# Minibinder mutations against the Acinetobacter ferric uptake regulation protein

The target was the ferric uptake regulation protein from Acinetobacter.

Target sequence: MTIEIQHKLRRVGLKVTQARVLVMKILSEQRQQMSVKQIYQQLYQEDNKISLATVYRVINDLEITGMISQDPFARGESKYTLPVQHQIKTLELKCADLSCVDHQSLILSLQKVFKQFNADLLDIEFKSN

Starting minibinder, 69 residues: NPPLRKGGAVRRIEADPPDRDNPAPVTAGLSEEELIERLRAALRRTVLQFLLDNPEVPPPWVEVREVPQ

A model of the two together, with the target as the first chain:
Amino acid sequence: MTIEIQHKLRRVGLKVTQARVLVMKILSEQRQQMSVKQIYQQLYQEDNKISLATVYRVINDLEITGMISQDPFARGESKYTLPVQHQIKTLELKCADLSCVDHQSLILSLQKVFKQFNADLLDIEFKSN
Amino acid sequence: NPPLRKGGAVRRIEADPPDRDNPAPVTAGLSEEELIERLRAALRRTVLQFLLDNPEVPPPWVEVREVPQ
Repeated sequence: MTIEIQHKLRRVGLKVTQARVLVMKILSEQRQQMSVKQIYQQLYQEDNKISLATVYRVINDLEITGMISQDPFARGESKYTLPVQHQIKTLELKCADLSCVDHQSLILSLQKVFKQFNADLLDIEFKSN
Repeated sequence: NPPLRKGGAVRRIEADPPDRDNPAPVTAGLSEEELIERLRAALRRTVLQFLLDNPEVPPPWVEVREVPQ
């Protein structure tokens, strides 16, 4: 969790700070949207001495970079959540005998297809029929 | 994750964050279901072409299906 959050922060050009990691962690653990004040209260309950002003700055930076989303329908206080995360999908490919095919070349070709769809091939298992 | 799979398996589809400057045209304006269908078709064509380029694979066939979570 924390290592994954650190990678996400670096990907969007944000320095990894305790405040950014903890805010992302709180939002990842909650199943509902939260206001800045609710995030601050959760941090305080977990004995984190992060000021409300700091939480506002962190939330603003995370929203601008697309790491979190503001609820467009909220009235009153703004509420935030993680963006909708694409669910990991498992596809099963069955085909004629692959034993005489160069698996490395096939994997490279499949990776190119996934890139066309803004997706990553994360794992592949070759099994005989 | 399902416990068992047969044949070649692809475990993940995920948005690719590194190439935001040039989004793939094939994904523009499509629902998730339409994107998965087009991805399955593209994978099928790619594997089938690979098998057709290999003269030691008589009658080539390919099936791609989504495995339920």

Nothing was measured at the bench: all structures and effects on binding were computed.

## The paired strands

Round 1 made p.Arg65Lys in the binder's second strand, and predicted binding was about the same. Both residues formed a backbone hydrogen bond with target Glu92, but lysine lost arginine's packing and salt bridge there and sat near the like charge of target Lys94. That salt bridge apparently mattered little. The starting design remained the parent, the best design so far.

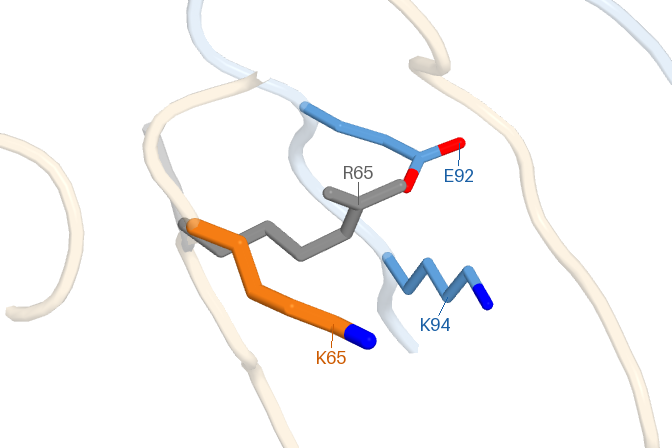
The p.Arg65Lys site, with the old side chain in gray, the new one in orange and target Glu92 and Lys94 in blue. Dashes in these pictures mark polar contacts in a single prediction; the discussion ignores those that don't recur across predictions.

Round 2, p.Arg11Ile in the first strand, gave a better predicted binder. Arginine had only grazed target Glu125. Isoleucine made a backbone hydrogen bond with target Leu93 and nestled among Leu93, Leu98, Ile124 and Phe126, while binder Gly8 and Ala9 gained backbone bonds to target Asn129 and Cys95, respectively. A nonpolar, strand-favoring residue probably suited this hydrophobic patch and helped the strands pair. This variant became the parent.

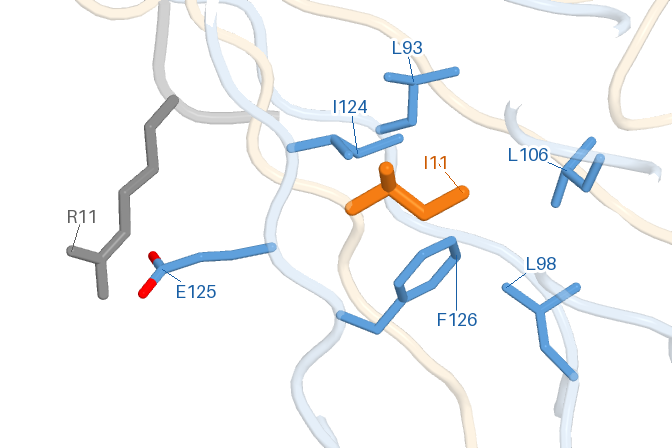
The p.Arg11Ile site with target Leu93, Leu98, Ile124, Glu125 and Phe126, the old binder superposed on the new pose.

## The end of the helix

In round 3, p.Phe50His left predicted binding essentially unchanged. Near the end of the binder's helix, histidine kept phenylalanine's contacts with target Val101, Ser105, Leu106 and Ser109 and added a hydrogen bond to Ser109, while binder Ala24 lost touch with target Phe117. This partly polar surface seemed to accept either ring. The parent kept Phe50.

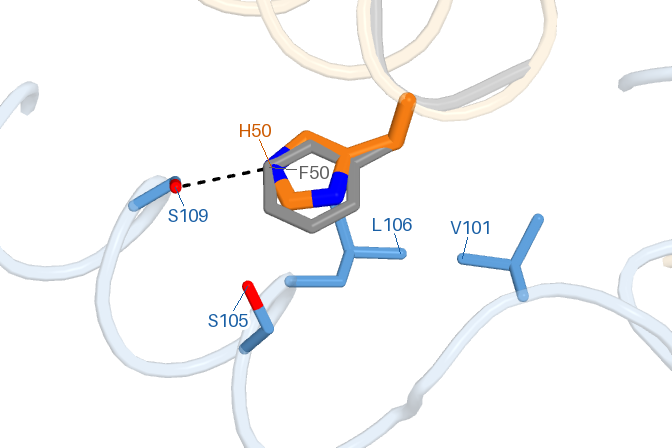
The p.Phe50His site with target Val101, Ser105, Leu106 and Ser109, the old binder superposed on the new pose.

Round 4 changed the next helix residue, p.Leu51His, and produced a poorer predicted binder. Leucine had rested against target Ala96 and Leu98. Histidine kept those contacts, reached Cys95 and hydrogen-bonded to the target backbone at Ala96 and Asp97. However, binder Glu32 lost its salt bridge to target Lys89, and binder Asn54 its bond to target Cys100. The new hydrogen bonds may not have repaid the cost of burying a polar ring, and Leu51 stayed.

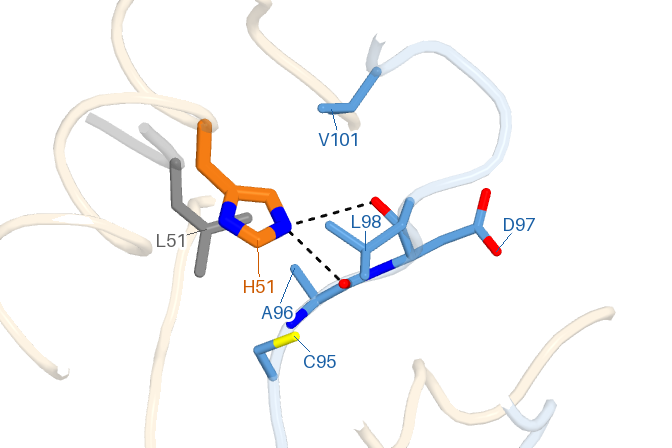
The p.Leu51His site beside target Cys95, Ala96, Asp97 and Leu98.

## The second strand and the loop before it

With p.Val64Arg, round 5 yielded a far poorer predicted binder, which was discarded. Valine in the second strand had lain against target Leu93. The variant could not be placed reliably on the target, so its contacts were unknown, but a long, charged side chain plausibly did not fit this hydrophobic spot.

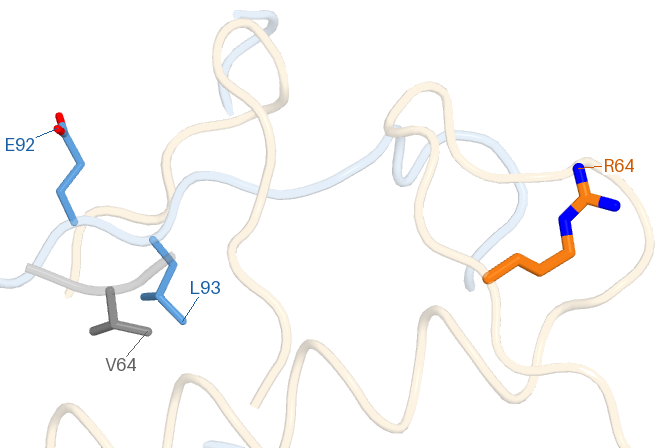
The p.Val64Arg site with target Glu92 and Leu93, the variant superposed on the earlier design's pose.

Round 6 introduced p.Pro60Ile in the preceding loop, and the variant was a poorer predicted binder. Both residues merely brushed target Ala96, so the contacts did not explain the loss. Proline, which was retained, may have helped hold the loop's shape.

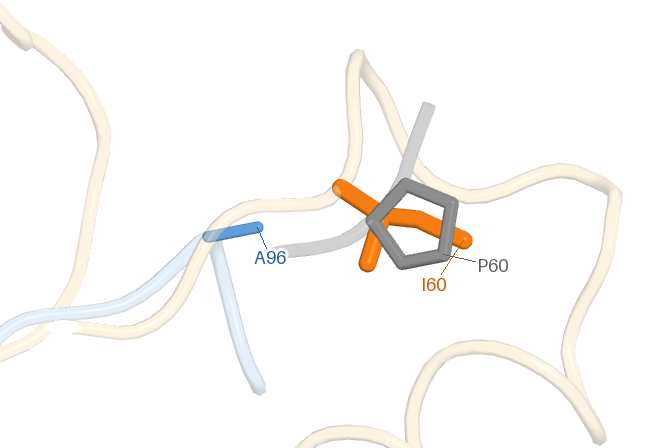
The p.Pro60Ile site next to target Ala96.

## Around the target's helix

Round 7 combined p.Ala15Tyr + p.Thr46Ala + p.Phe50Lys and gave a poorer predicted binder. In the first strand, Tyr15 kept alanine's backbone bond to target Lys89 and its contact with Phe114, and added packing against Lys89 and Leu91. In the binder's helix, Ala46 gave up threonine's contacts with target Ser109 and Leu110, and Lys50 left target Ser105, Leu106 and Ser109 to bond with the Cys100 backbone. Thinner packing between the helices was a possible cause, but no single mutation could be blamed. None was kept.

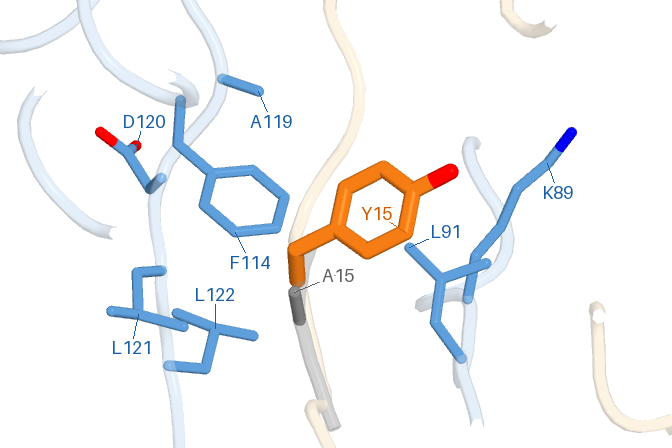
The p.Ala15Tyr site with target Lys89, Leu91 and Phe114, the old binder superposed on the new pose.

The round 8 variant, p.Thr27Ile, was neither a better nor a poorer predicted binder. Either side chain in this binder loop leaned on target Phe117, though binder Ala24 lost its contacts with target Phe117 and Asn118. Extra hydrophobicity brought no evident benefit, so Thr27 remained.

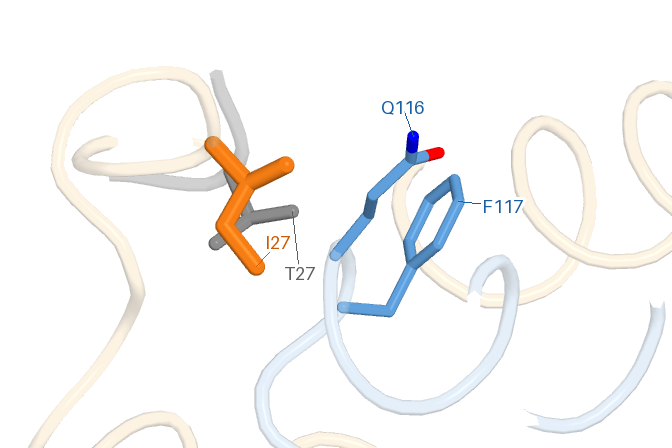
The p.Thr27Ile site with target Gln116 and Phe117, the old binder superposed on the new pose.

Round 9 tried p.Ile13Leu, with little effect on predicted binding. In the first strand, leucine reproduced isoleucine's backbone bond to target Leu91 and its contacts with Leu93, Phe114, Leu121 and Ile124. The pocket appeared indifferent to where the side chain branched, and the parent was unchanged.

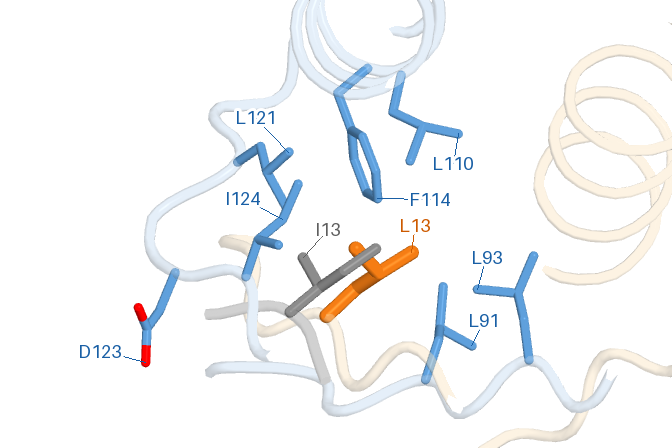
The p.Ile13Leu site among target Leu91, Leu93, Phe114, Leu121 and Ile124.

In round 10, p.Ala15Gly made a comparable predicted binder. Glycine preserved the strand's backbone bond to target Lys89 but lost the contact with Phe114, suggesting that alanine's methyl group contributed little. The mutation was not carried forward.

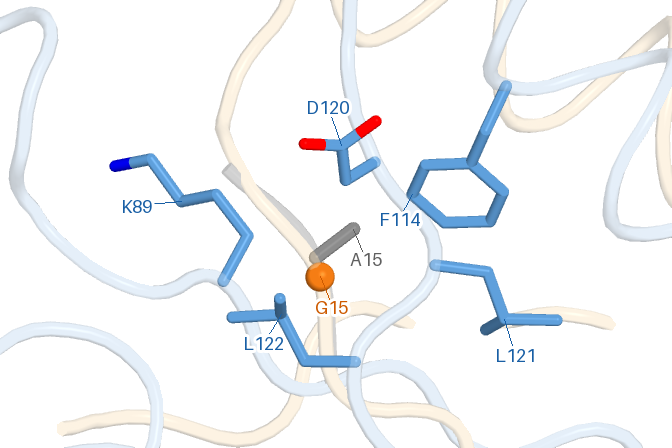
The p.Ala15Gly site with target Lys89 and Phe114, the old binder superposed on the new pose.

## The flanking loops and the helix face

Round 11 placed p.Pro59Asp in the loop before the second strand, and the result was a better predicted binder. Proline had made no consistent contact, and aspartate only skimmed target Ala96. Elsewhere, binder Gly7 gained a hydrogen bond to target Asn129, binder Ile11 reached target Cys95 and binder Thr46 met target Val113, while binder Ile11 and Ile13 drew away from target Ile124. The local contacts did not account for the gain, although a change in loop geometry might have. Asp59 joined Ile11 in the parent.

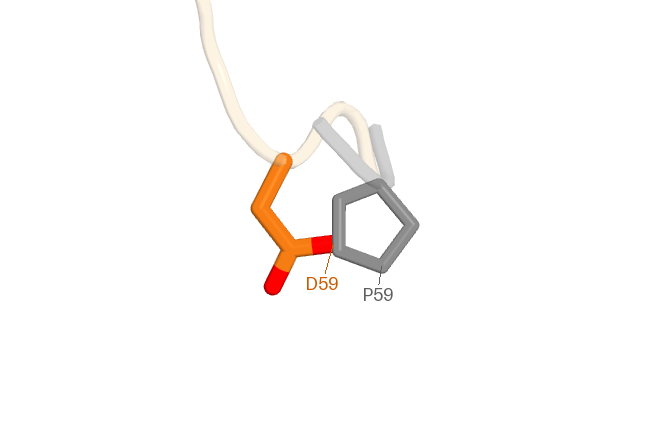
The p.Pro59Asp site, the old binder superposed on the new pose, with no target residue near enough to draw.

Round 12 brought together p.Ala24Met + p.Leu35Met + p.Val47Asn, making a far poorer predicted binder. The binder sat differently on the target. In the loop, Met24 lost alanine's contacts with target Phe117 and Asn118. In the helix, Met35 lay against target Phe114 and Phe117, where leucine had scarcely reached Phe117, and Asn47 met target Val101 in place of valine's partner, Cys95. A polar amide on the hydrophobic helix face may have been costly, but the effects could not be separated. All were dropped.

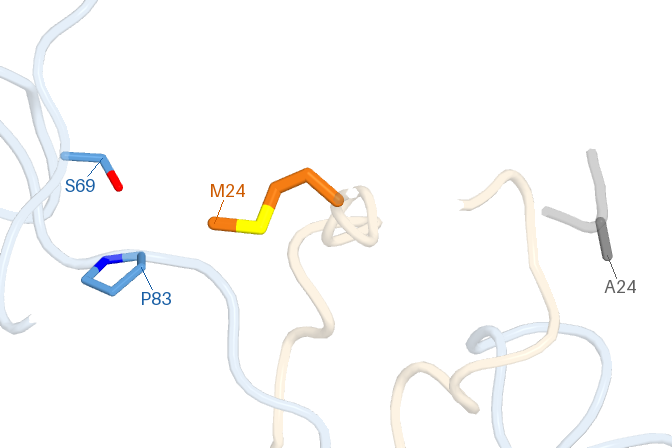
The p.Ala24Met site with target Ser69 and Pro83, the old binder superposed on the new pose.

## Along the first strand and the helix

Round 13 tested p.Ala15Tyr alone and gave a better predicted binder. Tyrosine retained the backbone bond to target Lys89 and the contact with Phe114, and also packed against Lys89 and Leu91. Its ring probably covered nonpolar surface beyond alanine's reach, including the lysine's aliphatic stem. This pointed to the helix mutations as the trouble in round 7, although the parent had since changed. Tyr15 was adopted.

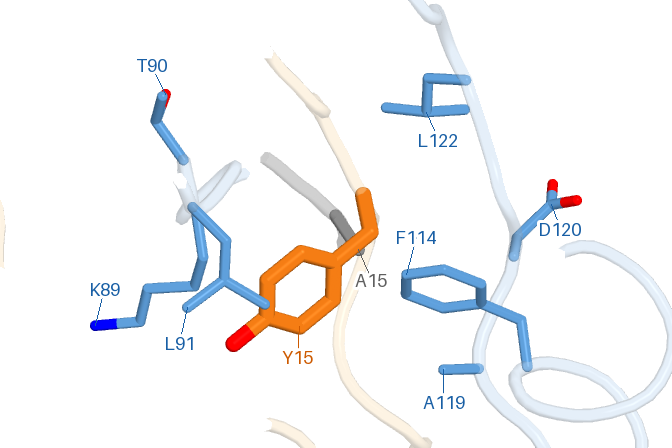
The p.Ala15Tyr site among target Lys89, Leu91 and Phe114.

Round 14 repeated p.Phe50His on this parent, and predicted binding held about level. Histidine kept the helix's contacts with target Ser105 and Leu106, and traded Val101 for packing and a hydrogen bond at Ser109. The exchange seemed roughly even, and Phe50 stayed.

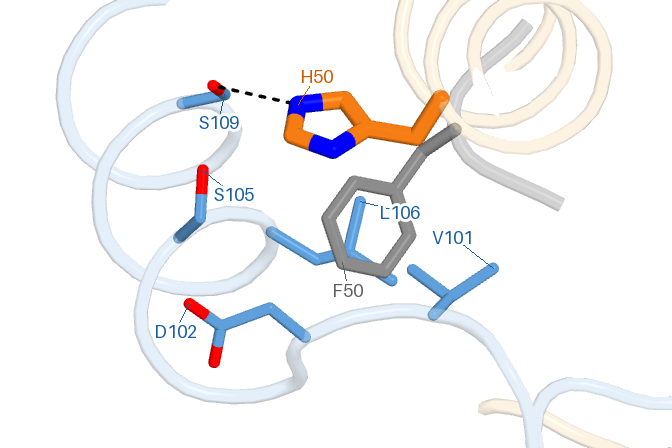
The p.Phe50His site facing target Val101, Ser105, Leu106 and Ser109.

In round 15, the first-strand combination p.Ile11Met + p.Tyr15Ala + p.Asp16Trp was a poorer predicted binder. Met11 kept target Leu98 and Phe126 but exchanged Cys95 for Leu106 and Ile124. Ala15 surrendered the tyrosine's packing against target Lys89 and Leu91. Trp16 kept aspartate's contact with target Leu122, added packing against Lys8 and Asp120, and bonded to the His86 backbone. Undoing round 13 probably contributed to the loss, though the other mutations were never tested singly. The parent stood.

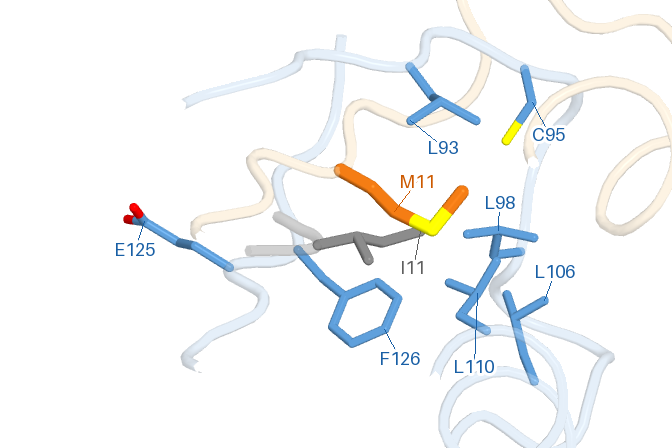
The p.Ile11Met site among target Leu93, Cys95, Leu98, Leu106 and Phe126.

Round 16, p.Ile36Met, made no appreciable difference to predicted binding. Neither side chain at this helix position had a lasting contact with the target, which fitted the result. The mutation was not retained.

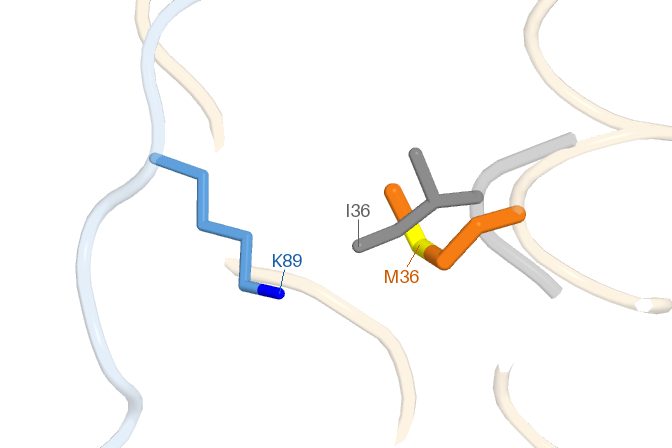
The p.Ile36Met site, shown with target Lys89.

Round 17 joined p.Leu35Ala + p.Ile36Met + p.Phe50His in the helix, and a better predicted binder emerged. Ala35, like leucine, hardly reached target Phe117, Met36 stayed clear of the target, and His50 again swapped target Val101 for Ser109. Elsewhere, binder Ile11 and Ile13 regained target Ile124, and binder Leu51 gained target Ala96. Met36 and His50 had each been neutral alone, so the gain could have come from Ala35 or from the combination, perhaps through a subtle resettling of the helix. All three entered the parent.

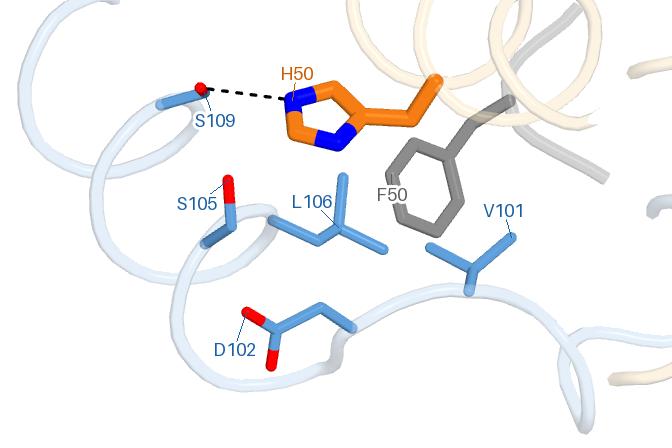
The p.Phe50His site with target Val101, Asp102, Ser105, Leu106 and Ser109.

## The edges of the interface

Round 18 made p.Val10Glu + p.Pro18Lys + p.Leu51Ile, resulting in a poorer predicted binder. In the first strand, valine had rested on target Glu92; glutamate touched Lys94 instead and put a negative charge near Glu92. In the loop, Lys18 lost proline's contact with target Asn118 but formed a salt bridge with Asp120. In the helix, Ile51 kept target Leu98 and exchanged Ala96 for Cys95. Charge repulsion, a looser loop or a beta-branched helix residue could each have contributed, and the set was rejected.

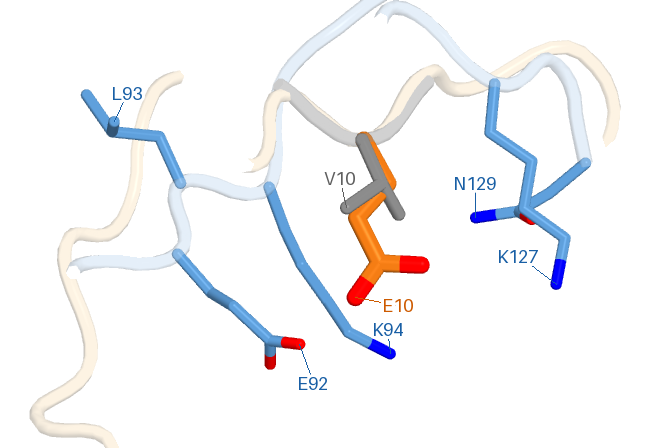
The p.Val10Glu site with target Glu92, Lys94 and Lys127, the old binder superposed on the new pose.

With p.Val26Leu, round 19 gave a predicted binder on a par with the parent. Both residues in this loop lay against target Gln116 and Phe117, so the longer side chain apparently found nothing new. Val26 was kept.

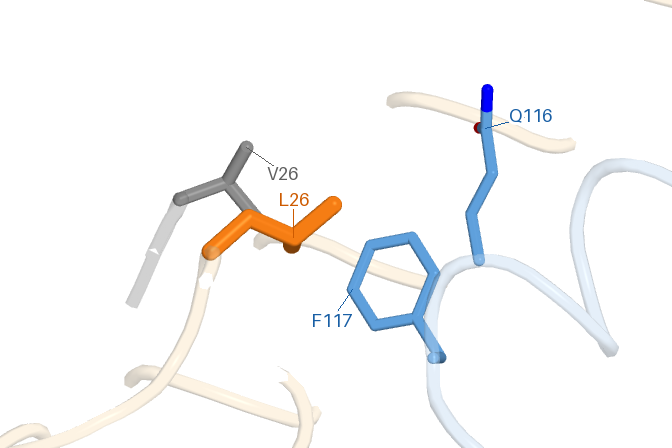
The p.Val26Leu site beside target Gln116 and Phe117.

## The whole interface

The best design overall came from round 17 and carried p.Arg11Ile + p.Ala15Tyr + p.Leu35Ala + p.Ile36Met + p.Phe50His + p.Pro59Asp. It was a far better predicted binder than the starting design, and its interface was modelled with confidence.

Final sequence: NPPLRKGGAVIRIEYDPPDRDNPAPVTAGLSEEEAMERLRAALRRTVLQHLLDNPEVPDPWVEVREVPQ

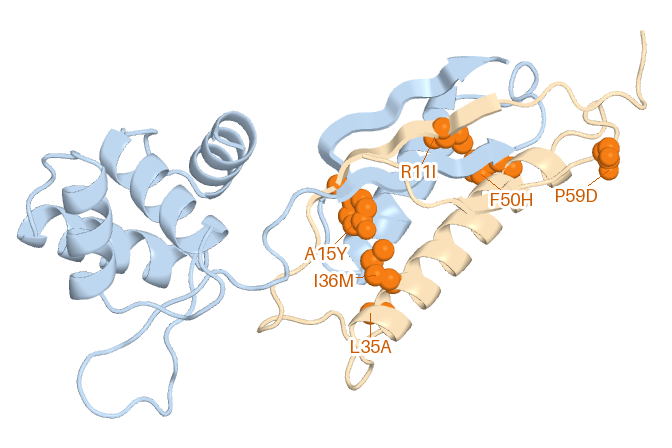
The whole final complex, with the target in pale blue, the binder in pale orange and the side chains that differ from the start as orange spheres.

The predictions favored a binder that paired its backbone with the target's strands and covered the adjoining hydrophobic surface. The first strand bonded to target residues 89 to 95 on one side and 120 to 127 on the other. It did best with a nonpolar isoleucine at position 11, isoleucine or leucine at 13, and tyrosine at 15 against target Lys89, Leu91 and Phe114. In the second strand, the predictions favored keeping the small hydrophobic Val64 against target Leu93, whereas position 65 accepted arginine or lysine.

Along the binder's helix, Leu39, Ala42, Leu43 and Thr46 covered the target helix from Ser109 to Phe117, and Val47 and Leu51 supplied nonpolar contacts around target Cys95, Ala96 and Leu98. Binder position 50 accepted either phenylalanine or histidine. In the following loop, aspartate was favored at 59 and proline at 60, for reasons the contacts did not reveal.

The predictions argued against arginine at binder positions 11 and 64, histidine at 51 and isoleucine at 60. Glutamate at 10, alanine at 46, asparagine at 47 and lysine at 50 were also suspect, though seen only in combinations. Larger hydrophobic residues at 26 or 27 offered no predicted gain, and an added hydrogen bond or salt bridge was no guarantee of a better predicted binder.